# A nanobody against a Salinibacterium DUF1330 protein

Our target was a DUF1330 domain-containing protein from Salinibacterium. The site of interest lay where its helices met its strands, a surface mixing polar and charged side chains with hydrophobic ones. The binder was a nanobody, and both chains are numbered sequentially here, without an antibody scheme.

Target sequence: MIISCCVLFWAHPGLEADLSRYIDTVVDLEIEHGATVRYRGLTDATDDQPLEVHILEFPNEDMLSNFMGDERRVTMDPERQRVIAKIEIMQLTRQPVPAPRAPELPEPELPESELTR

Starting nanobody: EVQLVESGGGVVQPGRSLRLSCAASGFNTNLHAMHWVRQAPGKGLEWIGNIGLLGKTDYNPSLKSLVTISRDDSTNTLYLQMNSLRAEDTAIYYCARTPLFFFGPPGNLNYIDYWGKGTLVTVSS

Predicted structure:
């Protein structure tokens, strides 16, 4: 079963660029383990907002578990702790998006000469 | 099916050490915070500690110097090492899980979604 999640990353103050660099490396490793990064957004981090917002998917729980246990990820834990103040993860369930509705078009205007006004 | 099966309990002399195991099946333990909890005779549940998604451990301050929690991802098994056992450590010891990606307060037992059956440890001379 596909595991879909939203991940929020807060940087320690002053370490925003370092956090994004660390995340570049983590994303490469996630992709190696079969993840699809559906979205990666960067905020201006104002008002205690997270700096990075990700939507990602793993094909199944076992592949996610393999990523979590990868020694390369574990070895990066000191850098993770240095740059990341907080992480939040929310599992997602797909919600259908309604099809776009055709816009209501105004009635065609006829040229005044054709209407004999 | 989610299952948690504790083992390694038994009768042990005061001052000795004991290692408990919790074999997990039906889920991957490294995607959950995993907990050890105990219940002494006639007492309520006492949280011992946990190991989280990222491998960080957190312990009940009253037990911190006496216990170590670890996890072996290759065997999907959680461990509790207990040292310098005392008669008051006599209890049923439970392995427990919180939900996928849980980041809430570690000592709040209301968040536990699955419990093992428990293993009895008796500390007696």
């Amino acid at each position: 079963m596909i595991i879909s999640c939203c991940v929020l990353f807060w940087a320690h103050p002053g370490l925003e660029a370092d956090l994004s660099r660390y995340i570049d490396t983590v994303v490469d490793l996630e992709i190696e383990h079969g993840a699809t990064v559906r979205y990666r957004g960067l905020t201006d981090a104002t008002d205690d907002q997270p700096l990075e917002v990700h939507i990602l998917e793993f094909p199944n729980e076992d592949m996610l578990s393999n990523f979590m246990g990868d020694e390369r990820r574990v070895t990066m834990d000191p850098e993770r702790q240095r740059v990341i103040a907080k992480i939040e993860i929310m599992q997602l369930t797909r919600q259908p998006v309604p099809a776009p509705r055709a816009p209501e078009l105004p009635e065609p205007e006829l040229p005044e000469s054709e209407l004999t006004r | 099916e989610v299952q948690l099966v504790e083992s390694g309990g038994g009768v042990v002399q005061p001052g000795r050490s004991l290692r408990l195991s919790c074999a997990a099946s039906g889920f991957n333990t490294n995607l959950h915070a995993m907990h050890w909890v105990r219940q002494a005779p006639g007492k309520g549940l006492e949280w011992i500690g946990n190991i989280g998604l990222l491998g960080k451990t957190d312990y009940n301050p009253s037990l911190k110097s006496l216990v170590t929690i670890s996890r072996d991802d290759s065997t999907n098994t959680l461990y509790l090492q207990m040292n310098s056992l005392r008669a008051e450590d006599t209890a049923i010891y439970y392995c427990a899980r919180t939900p996928l990606f849980f980041f809430g307060p570690p000592g709040n037992l209301n968040y536990i979604d699955y419990w093992g059956k428990g293993t009895l440890v008796t500390v007696s001379s």

Keep in mind that every structure and outcome here was computed, so each is plausible but untested by experiment.

The target's helices supplied E61, D62, L64, S65, M68, G69, R73 and R80 to the site, and its strands supplied I3, C5, I87, E88, I89 and Q91. Of the nanobody's three binding loops, CDR1 lay along the helix bearing target E61 to M68, CDR2 reached target R80, and CDR3 faced mainly the strands. Each step made one mutation in the current lead, meaning the best design so far, and was judged against it.

## CDR1 and the helix

We begin with N28Q. Binder N28 hydrogen-bonded to target E61 and D62 and rested against S65, while its backbone also bonded to E61. Predicted affinity decreased, and the variant could not be placed reliably on the target. Glutamine offered the same amide one carbon farther out, so the position probably depended on reach as well as chemistry.

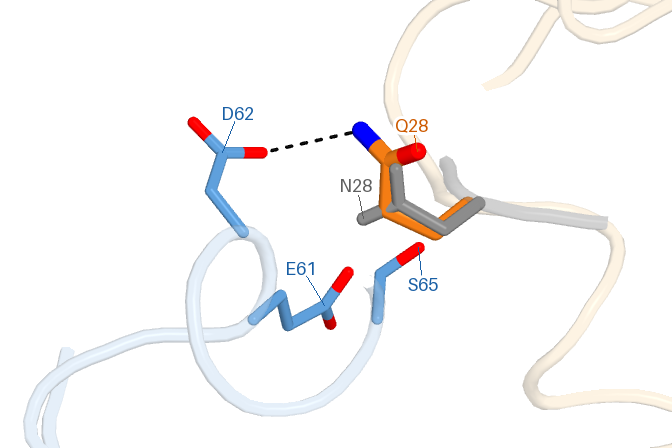
N28Q, with the old side chain in gray, the new one in orange, and target E61, D62 and S65 in blue. In every panel, a dashed line is a polar contact in that particular model; the text follows the consensus of the predictions, so the two can differ.

Two residues along came N30Y. Binder N30 sat against target S65 and hydrogen-bonded to both its side chain and its backbone. Computed binding went down sharply, leaving no trustworthy arrangement of the complex. A tyrosine ring was likely too large to reproduce those close polar contacts.

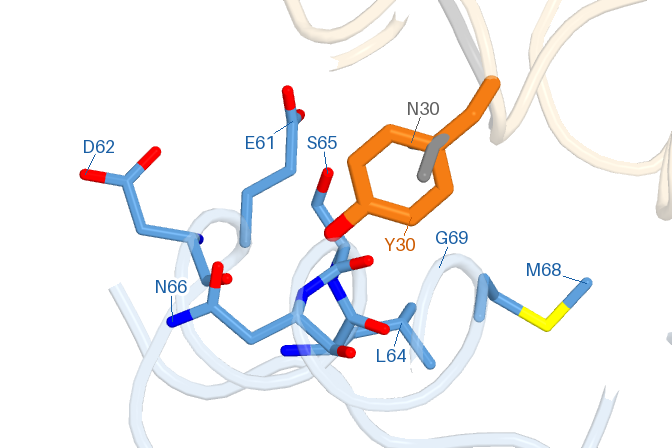
N30Y, overlaid on the earlier design's pose, among target residues including L64, S65, N66, M68 and G69.

## Across the helix and strands

Over in CDR3, F101N replaced a ring that lay against target I3, L64, I89 and Q91. The result was a large decrease in predicted affinity. The binding mode became uncertain, and a reasonable inference is that a small polar amide suited this mostly hydrophobic patch poorly.

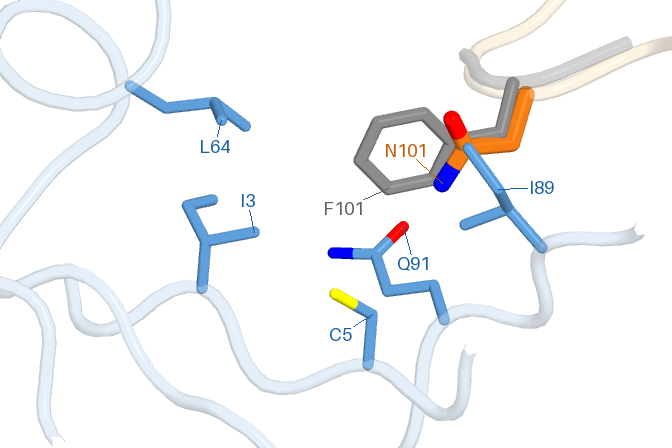
F101N, superimposed on the earlier design's pose, with target I3, C5, L64, I89 and Q91.

Back at the helix, N30G removed the binder side chain that bonded to target S65. Predicted affinity decreased steeply, and no dependable contacts could be read. Glycine had no amide to offer, and it may also have loosened the loop.

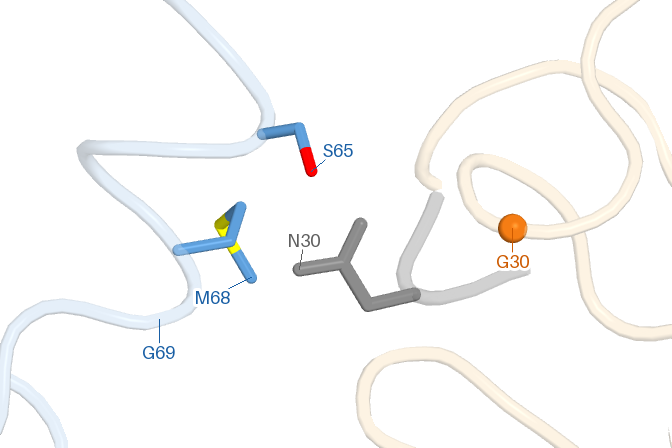
N30G beside target S65, M68 and G69.

The next step, F103I, changed a binder ring that leaned on target I89. Computed binding stayed about level, so the starting design remained the current lead. Isoleucine only grazed I89, which suggested that the ring's fuller contact had brought little net benefit.

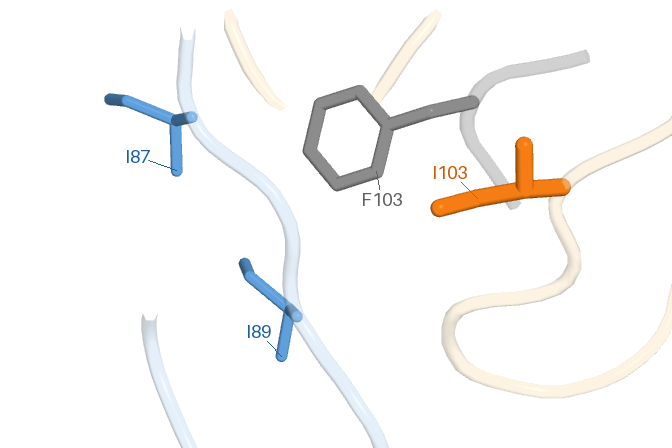
F103I with target I87 and I89.

L53H altered a CDR2 leucine that had only slight contact with target M68 and I89. Here computed binding went down a long way, and the nanobody had no well-defined placement. So light a contact does not readily explain that loss. Perhaps a polar ring fitted badly near two hydrophobic residues, or the leucine supported the loop's shape.

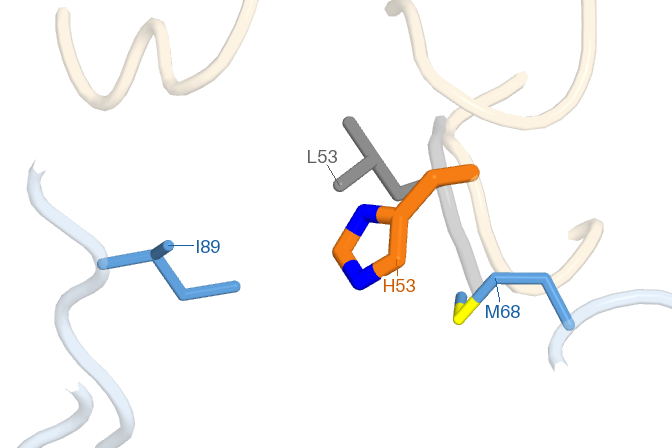
L53H, laid over the earlier design's pose, near target M68 and I89.

Then came F103N, again replacing the binder phenylalanine that rested on target I89. Predicted affinity increased, and this variant became the current lead. The asparagine merely brushed target E88, so new contacts did not account for the gain. A smaller, polar residue may simply have been easier to accommodate at the edge of the interface.

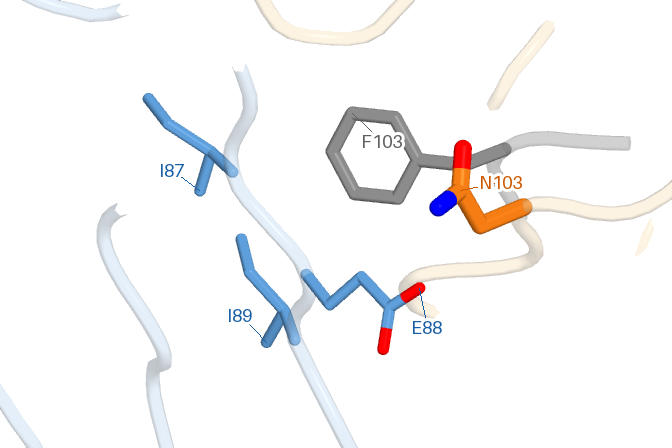
F103N alongside target I87, E88 and I89.

## CDR2 and target R80

With F103N carried forward, L54H changed the binder leucine that lay against target R80. Predicted affinity decreased greatly, and the geometry of the complex was left in doubt. Arginine has a hydrocarbon stem beneath its charged tip, and leucine plausibly matched that stem better than a polar histidine ring did.

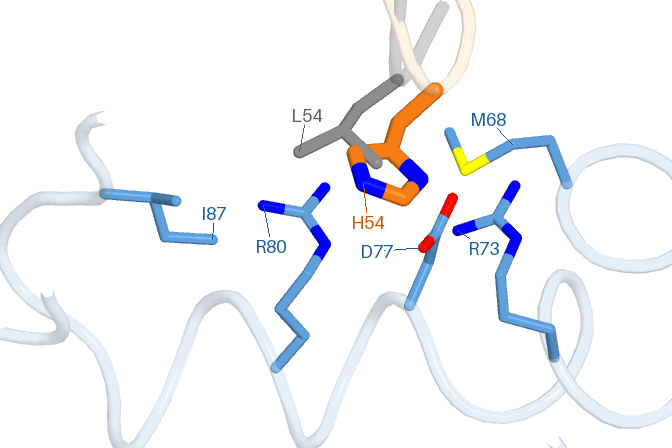
L54H, overlaid on the earlier design's pose, with target M68, R73, D77, R80 and I87.

L54I exchanged that same partner of target R80 for its isomer. Computed binding went down, though less than with histidine. Again there was no reliable placement to inspect. Keeping the hydrophobic character probably softened the loss, while branching next to the backbone may have spoiled the fit.

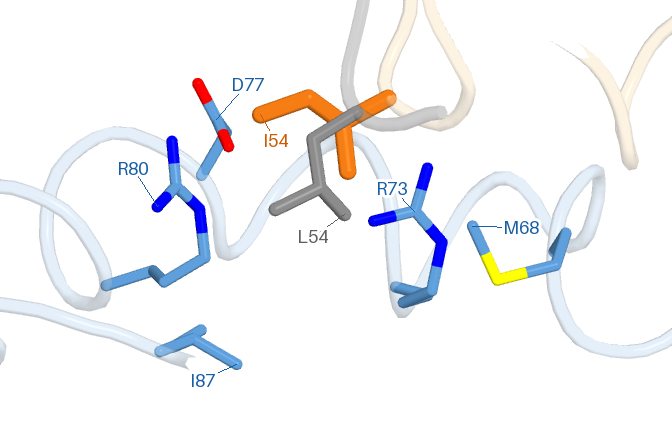
L54I near target R80, with M68, R73, D77 and I87 also drawn.

## Along the CDR1 loop

N30S put a short hydroxyl side chain in place of the binder amide that held target S65 by side chain and backbone. A large decrease in predicted affinity followed, with no credible bound structure. Serine can form hydrogen bonds, but it likely lacked the reach and the paired donor and acceptor groups of asparagine.

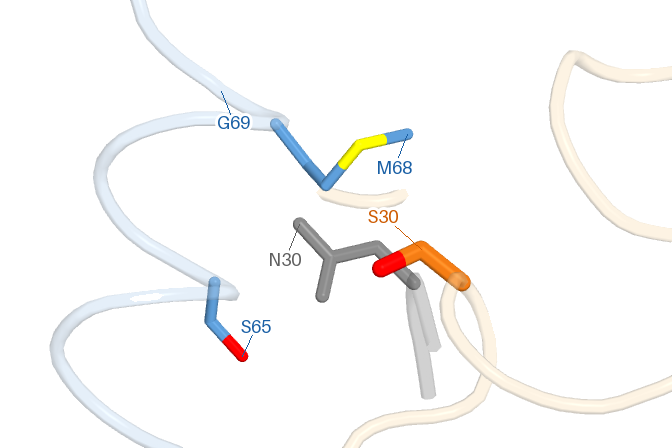
N30S facing target S65, M68 and G69.

In N30L, the asparagine bonded to target S65 gave way to a residue of similar size and outline. Computed binding went down heavily, and the contacts could not be assigned with confidence. Leucine's side chain cannot hydrogen-bond. Taken with tyrosine, glycine and serine, it suggested that this position needed both the dimensions of asparagine and its amide.

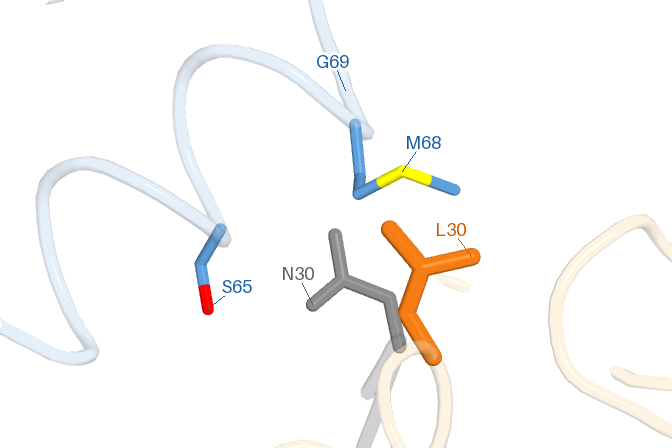
L30 of the N30L variant, shown with target S65, M68 and G69.

Next door, T29F changed a binder threonine that had no consistent contact with the target. Predicted affinity increased greatly, and T29F joined F103N in the current lead. The phenylalanine made no lasting target contact either, but look at what changed around it. The backbone of binder L54 gained a hydrogen bond to target R80, and binder L100 settled against target E61, while binder N28 lost its backbone bond to E61. The effect therefore seemed indirect. Many antibody domains tuck a hydrophobic residue from this part of CDR1 into their core, and F29 may have organized the loops in that way.

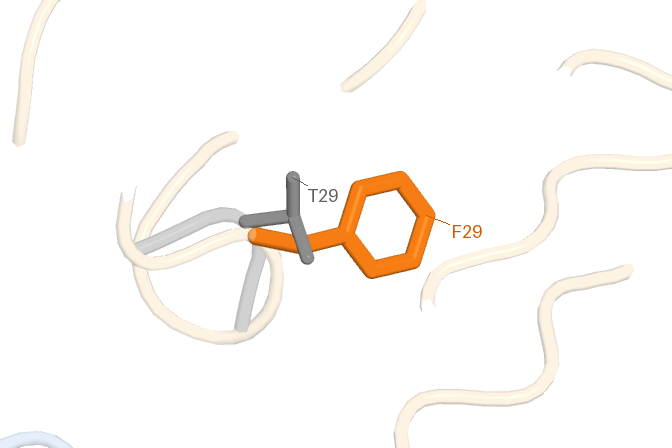
T29F, with no target residue near enough to be drawn.

## The CDR3 and CDR2 contacts

N103W changed a binder asparagine that, in the current lead, only skimmed target I89 and M90. Computed binding went down markedly. Yet the tryptophan made fuller contact, lying against target E88, I89 and M90, so the amount of contact did not explain the outcome. Its bulk may have strained CDR3 or shifted the neighboring contacts. That would fit small, polar asparagine faring best here, with phenylalanine and isoleucine behind it.

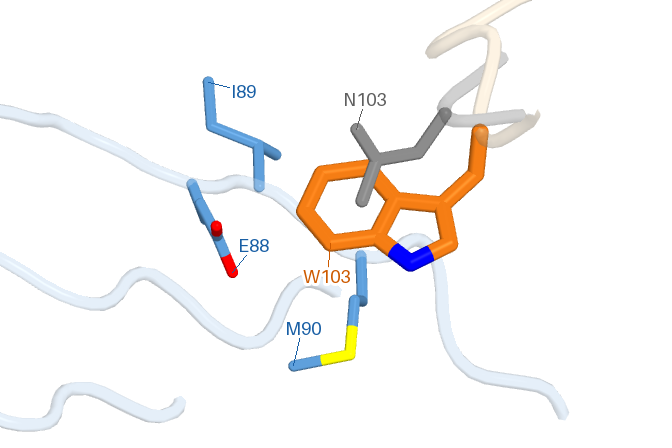
N103W with target E88, I89 and M90.

In CDR2, L54V shortened the leucine that now both rested on target R80 and bonded to it through the binder backbone. Predicted affinity decreased. Valine kept the contact with R80 but lost the hydrogen bond. Like isoleucine, it branches next to the backbone, so both results pointed toward a preference for leucine's shape.

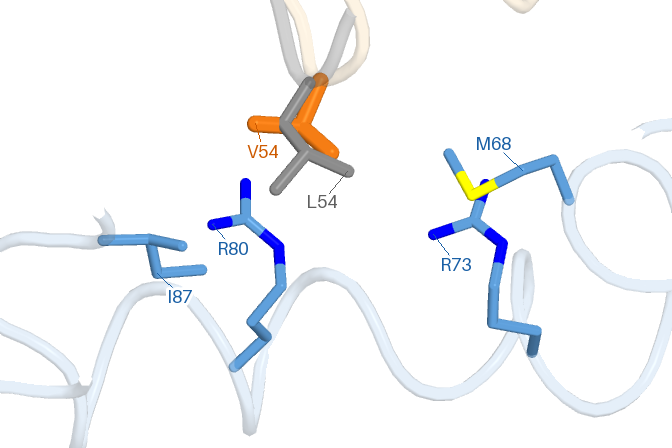
L54V among target M68, R73, R80 and I87.

F101L returned to the CDR3 ring, which in the current lead touched target C5, L64, I89 and Q91. Computed binding went up, and the mutation was kept. Of those partners, leucine retained only L64, so the contacts alone did not explain the improvement. Set beside F101N, the result suggested that the patch favored a hydrophobic side chain, and that one smaller and more flexible than phenylalanine fitted more easily.

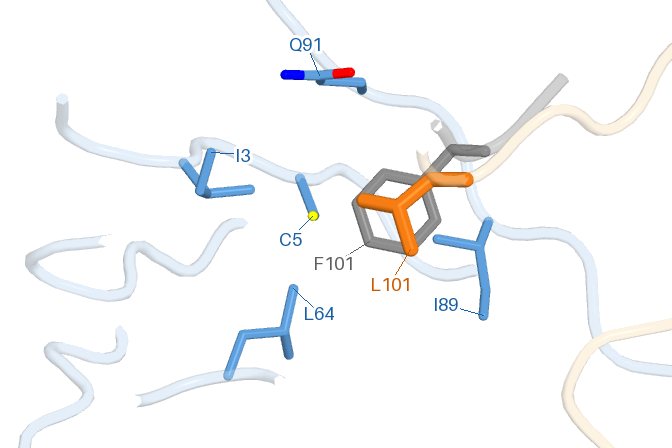
F101L with target I3, C5, L64, I89 and Q91.

## The whole interface

The best design overall was T29F+F101L+F103N. Its predicted affinity was far higher than that of the starting nanobody, and its interface was modelled with confidence.

Final nanobody: EVQLVESGGGVVQPGRSLRLSCAASGFNFNLHAMHWVRQAPGKGLEWIGNIGLLGKTDYNPSLKSLVTISRDDSTNTLYLQMNSLRAEDTAIYYCARTPLLFNGPPGNLNYIDYWGKGTLVTVSS

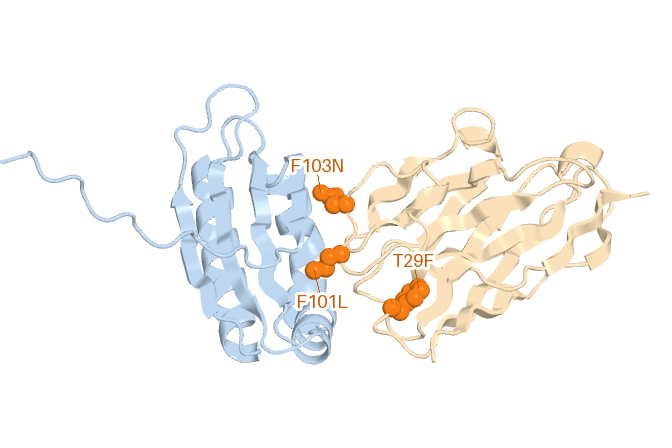
The final complex, with the target in pale blue, the nanobody in pale orange, and the side chains that differ from the start as orange spheres.

So what did this target want from a binder? Along the helix, the predictions favored short amides: binder N28, which in the final design hydrogen-bonded to target E61, D62 and S65, and binder N30, which held S65 by side chain and backbone. Leucines supplied the rest of the interface. Binder L54 met target R80, and L101 met target L64. Binder L31 lay across target E61, L64, S65 and M68, and L100 against E61, although neither of those two leucines was varied.

Away from the main contacts, the predictions favored phenylalanine at binder position 29, leucine at 53 and a small polar residue at 103. They argued against lengthening N28, replacing N30, putting polar residues at 53, 54 or 101, branching near the backbone at 54, and adding bulk at 103. The favored binder paired precisely placed asparagines with well-fitted leucines, probably supported from within by F29.